# Substitutions in a minibinder against the Anisakis simplex MOSC_N domain-containing protein

Target, the MOSC_N domain-containing protein of Anisakis simplex (possibly a single domain of it): MECREIGGMKDELKDRQFCVYRKSTNKFMDDRQCPRLVMIHCDIKDGVLTLTAPEHEPIEVHLQKVLDANQIVIIKMYDDLKNAGLDCGQEVGDWLSKVLNEDGPLGLLQYKAGLYSERWSHRGYRWFFGIAPIKEKVSRIL

Starting design, a 76-residue minibinder: SPMVDFLVREVERLFGGAPKLMDLIKEFLRGAGSYAEVQYILMEVEDAFEDNGKMKYAKKIAYIINKAGKFHEANQ

Predicted starting complex, target first:
Amino acid sequence: MECREIGGMKDELKDRQFCVYRKSTNKFMDDRQCPRLVMIHCDIKDGVLTLTAPEHEPIEVHLQKVLDANQIVIIKMYDDLKNAGLDCGQEVGDWLSKVLNEDGPLGLLQYKAGLYSERWSHRGYRWFFGIAPIKEKVSRIL
Amino acid sequence: SPMVDFLVREVERLFGGAPKLMDLIKEFLRGAGSYAEVQYILMEVEDAFEDNGKMKYAKKIAYIINKAGKFHEANQ
Repeated sequence: MECREIGGMKDELKDRQFCVYRKSTNKFMDDRQCPRLVMIHCDIKDGVLTLTAPEHEPIEVHLQKVLDANQIVIIKMYDDLKNAGLDCGQEVGDWLSKVLNEDGPLGLLQYKAGLYSERWSHRGYRWFFGIAPIKEKVSRIL
Repeated sequence: SPMVDFLVREVERLFGGAPKLMDLIKEFLRGAGSYAEVQYILMEVEDAFEDNGKMKYAKKIAYIINKAGKFHEANQ
């Protein structure tokens, strides 16, 4: 998880690590795709994430509201690795689009422990009515 | 759910020529109880097509993934 993509939230904030993603593709954005990501600085104090960038008004994300909204989204990372997290709302997504000079809809994802993609992959069998892995069933028809 | 109903129609439109795949994908989607579960299903199906060199089918799923996202955004 790369706090670097949104201004350096890394390691010490693993349960509160954040990334920017494209809502049209559900793929995370990294600094190669969007060099402007390095301009965003983030800080968490008293349950509030504050994002700042040069020449833009700061935006606050109230983390309890993110938890209460429970808007779970899956994104694709490198090498088709999938991770789940909580979308932090449209307001911060719109702010990111402006700061990063991006026309497409963006989102901010808060990673959550326990939403790990490998556990989702195994639990997918049960949650989808005890169905064998989706990939295995598709491959059998092909 | 309205999202699942919409996506089932897109699967019918795009996979009508492959009835076994069409029926299987529809079955998976009908089991989804949230947007995240829809995403998981579609992403796994897309990966399966890519892994088997079926890039035309993978592109159809990528299109459906985009439509699911737009539907989700429009109905929040």

The site includes a target helix that presents hydrophobic Ile134, Val138 and Ile141, followed by Leu142 at the end of the chain. Nearby target strands carry Asn26, Ile72, Val73 and Ile74, along with Lys76 and Lys82, which form a positive cluster with Lys135. Binder helix 3 spans these features, helix 2 rests on the target helix, and helix 4 meets the target loop containing Lys23 and Ser24.

All structures, and every gain, loss or lack of change in binding, are computed rather than measured. Each mutant is made from, and compared with, the working design, meaning the best one so far.

## Along helix 3

Y35R replaces a binder tyrosine that only grazes target Asn26. The predicted verdict is that binding worsens. No reliable pose emerges, so the arginine's contacts are unknown. The ring may matter more than its slight contact suggests, or a charge may be unwelcome here.

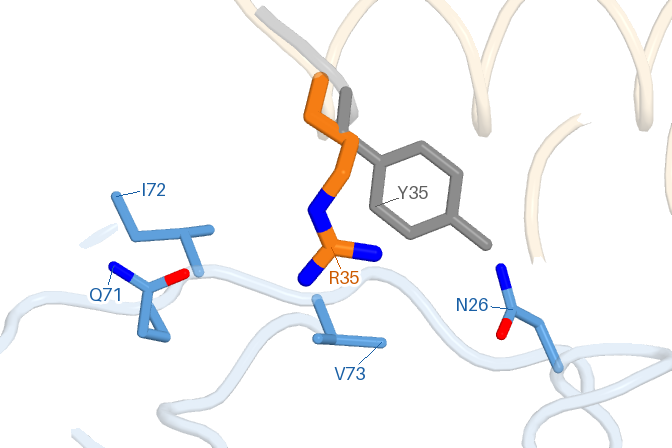
Y35R near target Asn26, Gln71, Ile72 and Val73, with the old side chain in gray, the new one in orange and target residues in blue. Here and below, any dashes link polar atoms that lie close in one sampled model; the text follows the consensus of the predictions, so the two can differ.

D51E lengthens a binder aspartate that scarcely reaches target Lys135. In predicted binding, this mutant is greatly improved. Glu51 lies against Lys135 and forms a salt bridge with it, while binder Glu44 gains packing on target Lys82. The extra methylene probably brings the carboxylate within pairing distance. D51E enters the working design.

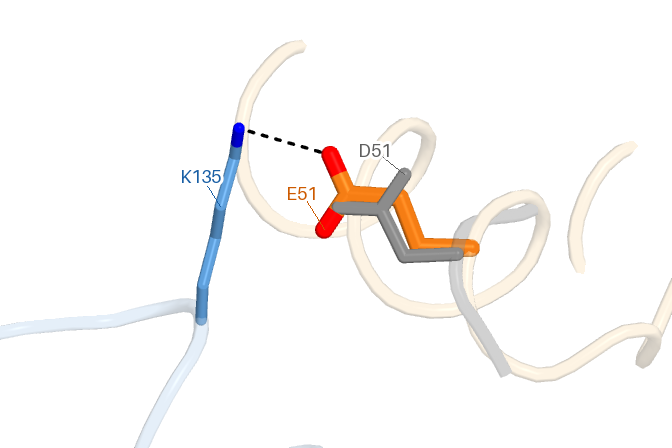
D51E beside target Lys135.

A48V/E73D alters binder Ala48, which rests on target Lys135 and Val138, and binder Glu73 in helix 4, which packs and pairs with target Lys23. Against the target, the mutant is predicted to do worse than the working design. Val48 keeps the alanine's partners, and Asp73 keeps the salt bridge but loses the packing. Binder Lys20, Ala36 and Asp47 also lose packing, despite new contacts from Glu37 and His72. Neither substitution can be singled out.

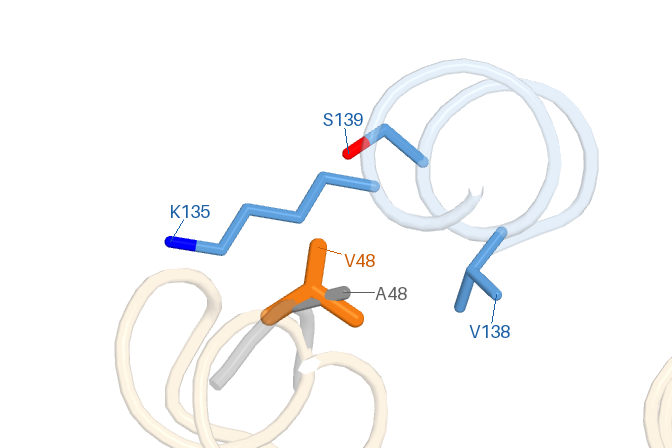
A48V, from A48V/E73D, with target Lys135, Val138 and Ser139.

P2A/A48V combines the same change at binder Ala48 with replacement of Pro2, a helix 1 residue without a stable target contact. The computed verdict is weaker binding. Ala2 stays off the interface and Val48 still meets target Lys135 and Val138, but binder Asp47 and Glu51 stop packing on Lys135, and Lys20 leaves target Ile141. The branched valine may disturb its neighbours, although an effect of P2A is not excluded.

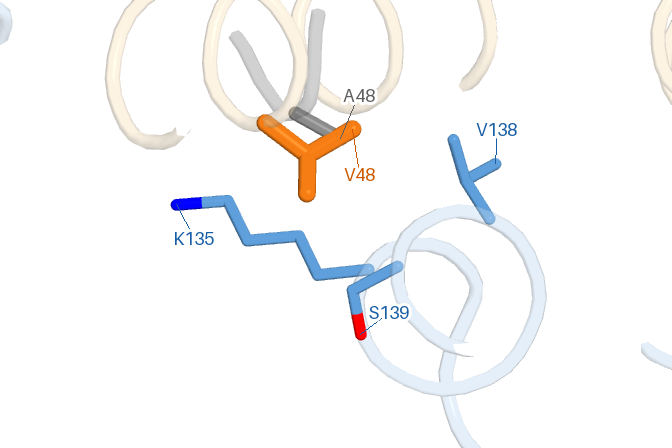
A48V, from P2A/A48V, with target Lys135, Val138 and Ser139.

N52Q extends a binder asparagine that hydrogen-bonds to target Ser139 and lies against Leu142. Modelled binding is impaired. Gln52 makes the same contacts, so these do not explain the loss. The working design still carries only D51E.

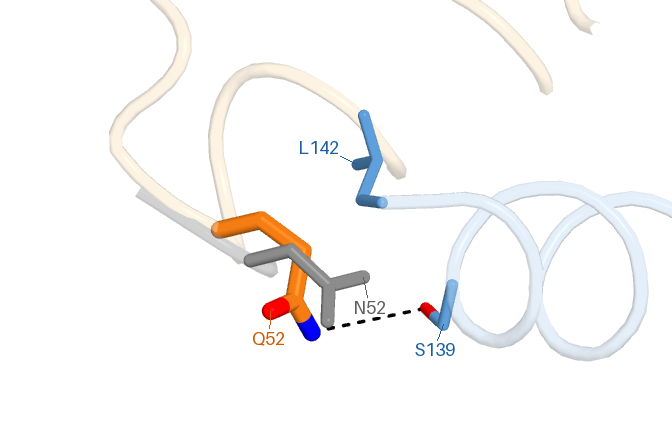
N52Q with target Ser139 and Leu142.

## The Lys23 loop and the charged contacts

A48V/G69S changes binder Ala48, against target Lys135 and Val138, together with Gly69, which has no persistent target contact. This mutant is predicted to outperform the working design. Ser69 hydrogen-bonds to the backbone of target Lys23, and binder Ile65 gains contact with target Thr25. Val48 keeps the same partners, while binder Lys20 and Glu51 lose packing and Glu46 loses its salt bridge to target Lys76. A new anchor for helix 4 is a plausible explanation, but the serine is not tested alone. Both substitutions are carried forward.

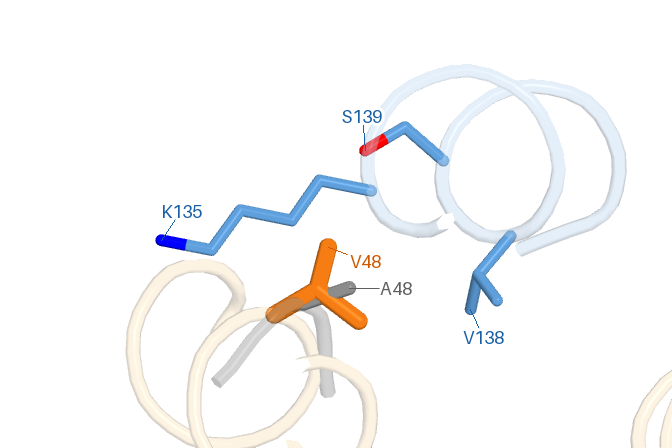
A48V, from A48V/G69S, with target Lys135, Val138 and Ser139.

K54E reverses the charge of a binder loop residue lying against target Leu142. The prediction is that binding worsens. Glu54 still touches Leu142, but binder Asp47 now sits close to target Asp80, a like charge, and Met43 loses target Asn26. The added acid may also be unfavorable near the carboxyl end of the modelled target chain.

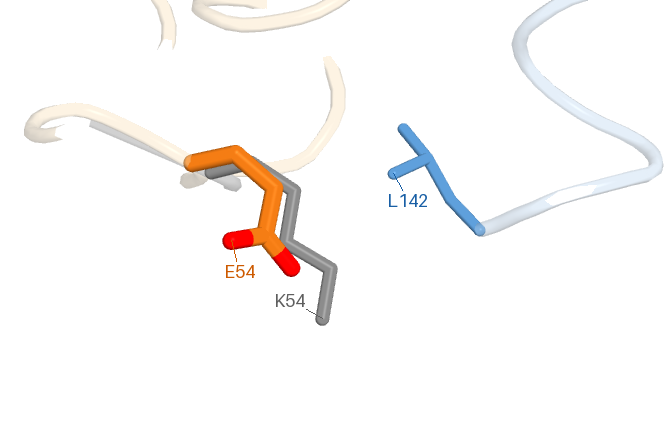
K54E beside target Leu142.

E44R reverses a central charge. Binder Glu44 forms a salt bridge with target Lys82 and packs on Lys82, Ile134 and Lys135, though it also lies near acidic Glu118. Predicted binding is severely impaired, and no pose can be assigned with confidence. Arginine probably exchanges attraction for repulsion among the target lysines, outweighing any benefit from Glu118.

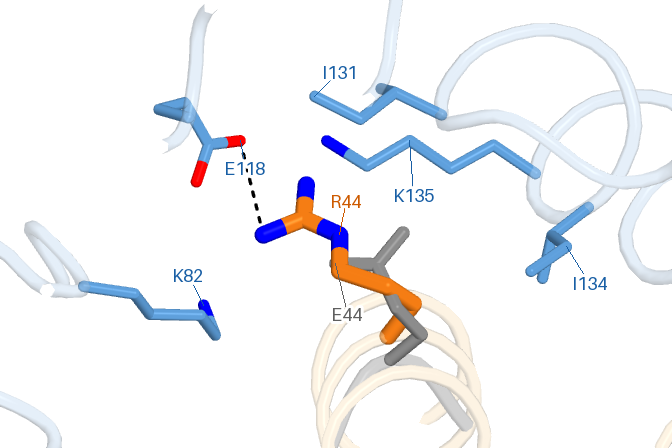
E44R with target Lys82, Glu118, Ile131, Ile134 and Lys135.

K20F/E73K replaces binder Lys20, which just brushes target Ile141, and Glu73, the salt-bridge partner of target Lys23. The mutant is computed to fall far short of the working design. It has no dependable pose. Repulsion between the new lysine and target Lys23 is a reasonable suspect, but the phenylalanine may contribute.

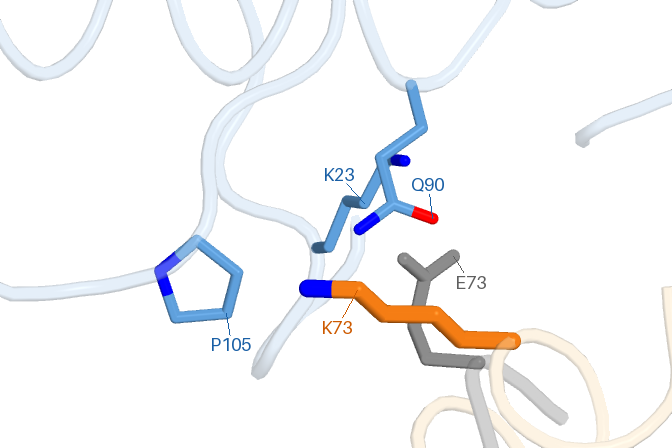
E73K, from K20F/E73K, with target Lys23, Gln90 and Pro105.

## The hydrophobic face of the target helix

V48G removes the binder side chain that rests on target Lys135 and Val138. The modelled verdict is weaker binding. Gly48 only skims these residues and Leu142, and new contacts from binder Val45, Glu46 and Asn52 apparently do not compensate. Lost packing and glycine's low helix propensity could both matter. This favors having a side chain here, without showing that valine is better than alanine.

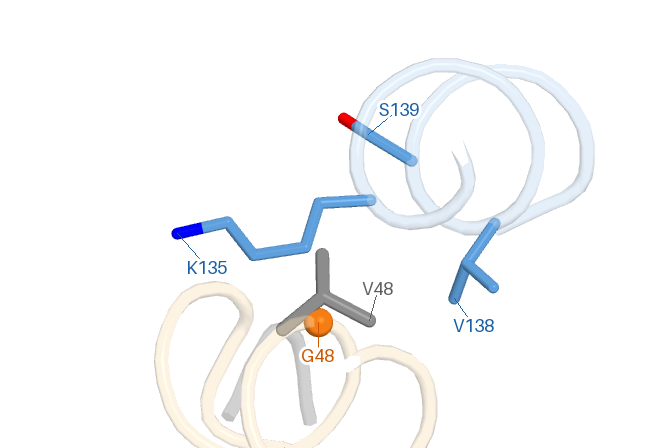
V48G with target Lys135, Val138 and Ser139.

L21T/N52S shortens binder Leu21, which packs on target Ile141 and Leu142, and Asn52, which at this stage packs on Leu142. Computed binding is strongly impaired. Both new side chains barely reach those partners, although binder Val48 gains target Ser139 and Tyr57 gains Leu142. Uncovering the target's hydrophobic tip is the likely cost, with the share of each substitution unresolved.

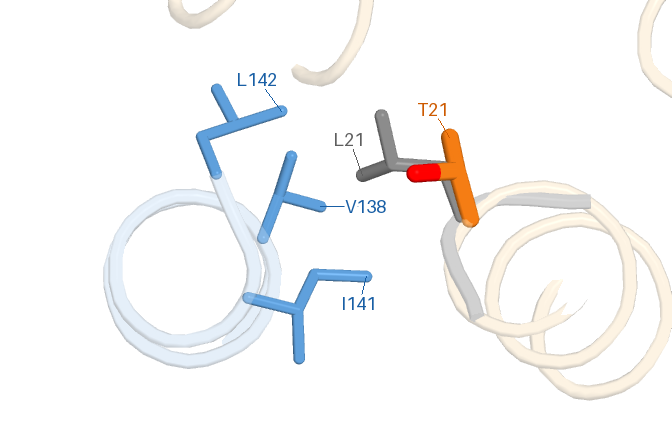
L21T, from L21T/N52S, with target Val138, Ile141 and Leu142.

## Helix 4 and the interface edges

E73D, now on its own, shortens the binder glutamate that packs and pairs with target Lys23. The mutant is predicted to bind better than the working design. Asp73 retains both interactions and adds packing and a backbone hydrogen bond with target Gln90. Binder Ser69 now also packs on Lys23, and Glu44 is no longer close to target Glu118. The shorter acid may let helix 4 sit more snugly. The earlier A48V/E73D mutant lacked Ser69, so the benefit may depend on that neighbour. E73D joins the working design.

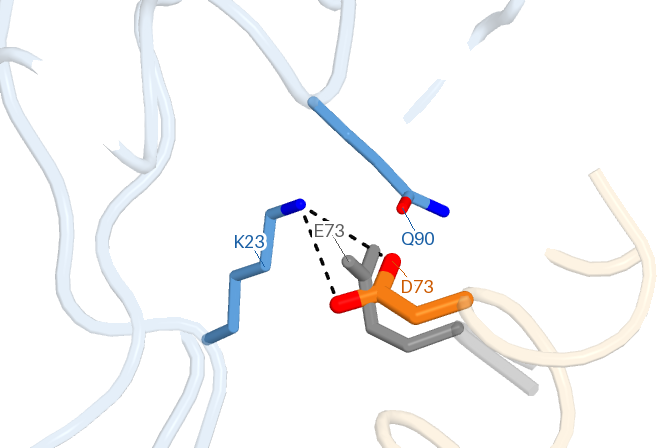
E73D with target Lys23 and Gln90.

N66Q lengthens a binder asparagine resting on target Ser24. The predicted verdict is that binding holds about steady. Gln66 touches Ser24 only lightly, while binder Tyr40 gains contact with target Tyr125. This edge position seems to accept either amide, and the working design keeps Asn66.

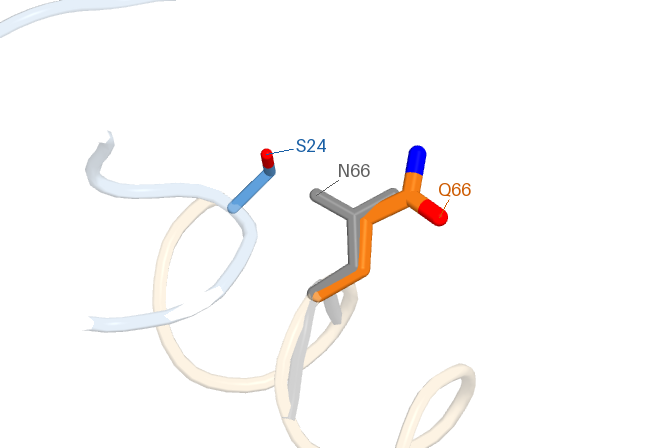
N66Q beside target Ser24.

F49K/Q76M replaces binder Phe49, which covers target Val138 and Leu142, and the binder's terminal Gln76, which hydrogen-bonds to target Gln71. Modelled binding is much poorer. Lys49 has no lasting target contact, and Met76 touches Gln71 without the hydrogen bond. Amid other rearrangements, binder Leu21 loses target Leu142 and Glu51 loses its salt bridge to Lys135. Removing the aromatic ring plausibly loosens the hydrophobic patch, though the two substitutions are not separated.

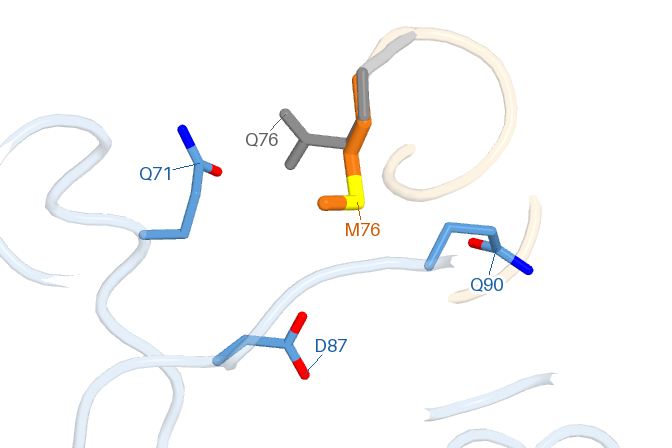
Q76M, from F49K/Q76M, with target Gln71, Asp87 and Gln90.

## The target strands and the neighbouring loop

E44M puts a neutral side chain in place of the binder glutamate that pairs with target Lys82 and packs on Lys82, Ile134 and Lys135. The mutant is expected to bind less well than the working design. Met44 keeps Ile134 and Lys135 but loses Lys82, as does binder Tyr40, and a new salt bridge from binder Glu46 to target Lys76 does not appear to make up for it. Together with E44R, this suggests that the negative charge matters, since neutralizing it is costly and reversing it more so.

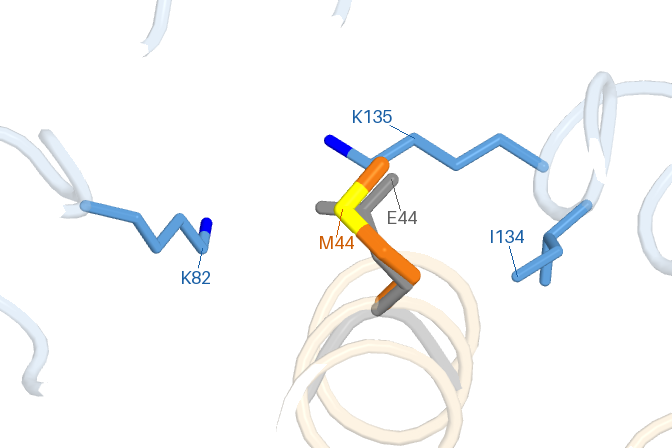
E44M with target Lys82, Ile134 and Lys135.

S69R enlarges the binder serine that lies against target Lys23 and hydrogen-bonds to its backbone. The computed verdict is much weaker binding. Arg69 keeps both interactions, but binder Ile65 loses target Thr25, Asp73 stops packing on Lys23, and Gln39 stops packing on Asn26. A bulky cation beside Lys23 probably unsettles helix 4, even with the hydrogen bond preserved.

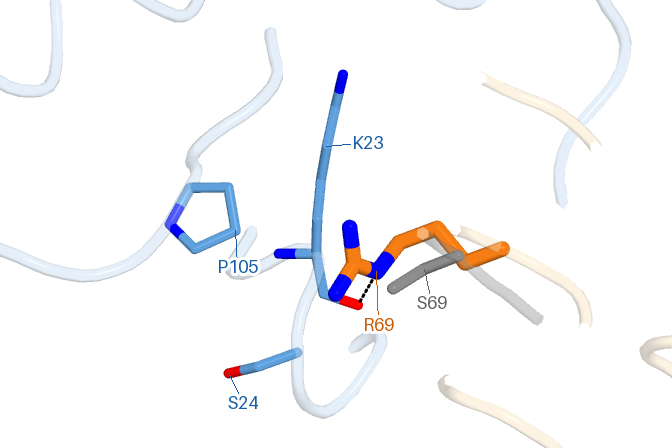
S69R with target Lys23, Ser24 and Pro105.

M43V/A62V changes binder Met43, which spans target Asn26, Ile74 and Lys82, and Ala62, which grazes target Ser24. Predicted binding is greatly impaired. The pose shifts, leaving Val43 on target Ile74, Lys82 and Tyr116, and Val62 in slight contact with Ile72. Binder Gln39 trades its hydrogen bond to Asn26 for contacts with target Gly114, Leu115 and Tyr116, while Tyr35 and Ala36 lose their packing on the strand. The shorter reach at position 43 or the added bulk at 62 could be responsible.

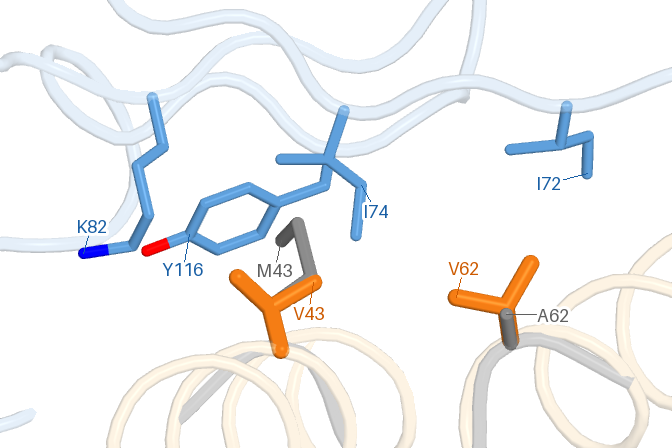
M43V/A62V with target Ile72, Ile74, Lys82 and Tyr116, the old binder laid onto the new pose.

Y35E replaces binder Tyr35, which by now packs on target Val73. The mutant is predicted to perform far worse than the working design. As with Y35R, no trustworthy pose is obtained. Since both charges are unfavorable, loss of the ring is the simplest explanation, whether it serves the interface or the binder's own fold.

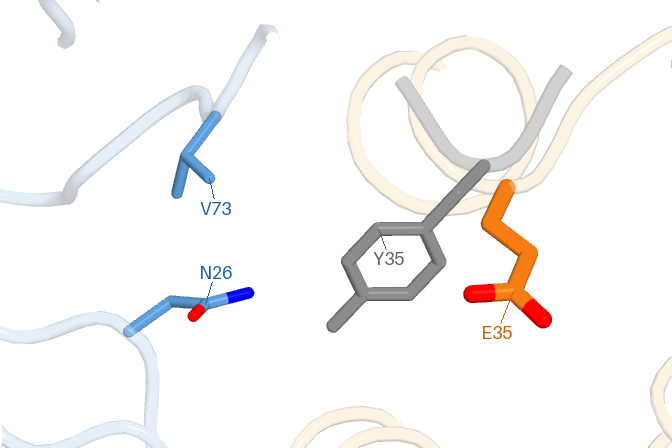
Y35E with target Asn26 and Val73.

## The complete interface

The best design overall is A48V/D51E/G69S/E73D, which is predicted to bind far better than the starting design and has a confidently modelled interface.

Final sequence: SPMVDFLVREVERLFGGAPKLMDLIKEFLRGAGSYAEVQYILMEVEDVFEENGKMKYAKKIAYIINKASKFHDANQ

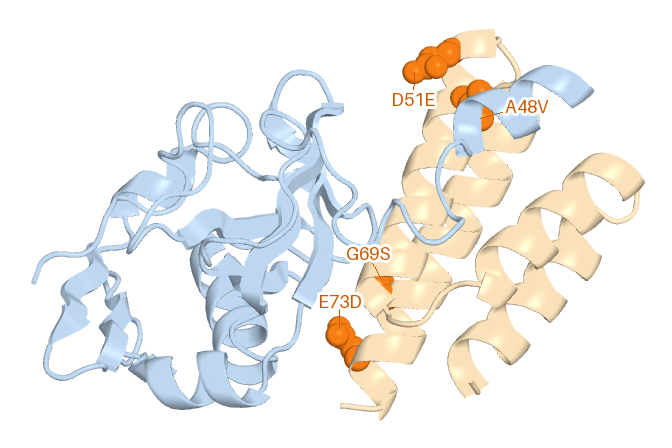
The final complex, with the target in pale blue, the binder in pale orange and side chains that differ from the start as orange spheres.

The predictions favor acidic residues on helix 3 facing the target's lysine cluster. Binder Glu44 pairs with Lys82, position 51 needs the reach of glutamate to pair with Lys135, and Asp47, which is not varied, engages Lys76, Lys82 and Lys135. On helix 4, they favor a small hydrogen-bonding serine at 69 and aspartate at 73, against target Lys23 and Gln90.

They also favor hydrophobic cover for the target helix, supplied by binder Leu21, Val48 and Phe49 alongside the unvaried Leu24 and Phe28. On the target strands, binder Tyr35 and Met43 provide packing and Gln39 provides hydrogen bonds. Support for Leu21, Met43 and Phe49 comes from double mutants and is therefore less direct. Binder Asn52 and Lys54 are best retained beside target Leu142, while position 66 tolerates asparagine or glutamine.

The changes to avoid, on these predictions, are a charge at binder position 35, loss of the acid at 44, glycine at 48, an acid at 54, arginine at 69 and probably lysine at 73, as well as shorter or charged replacements for the residues covering target Val138, Ile141 and Leu142.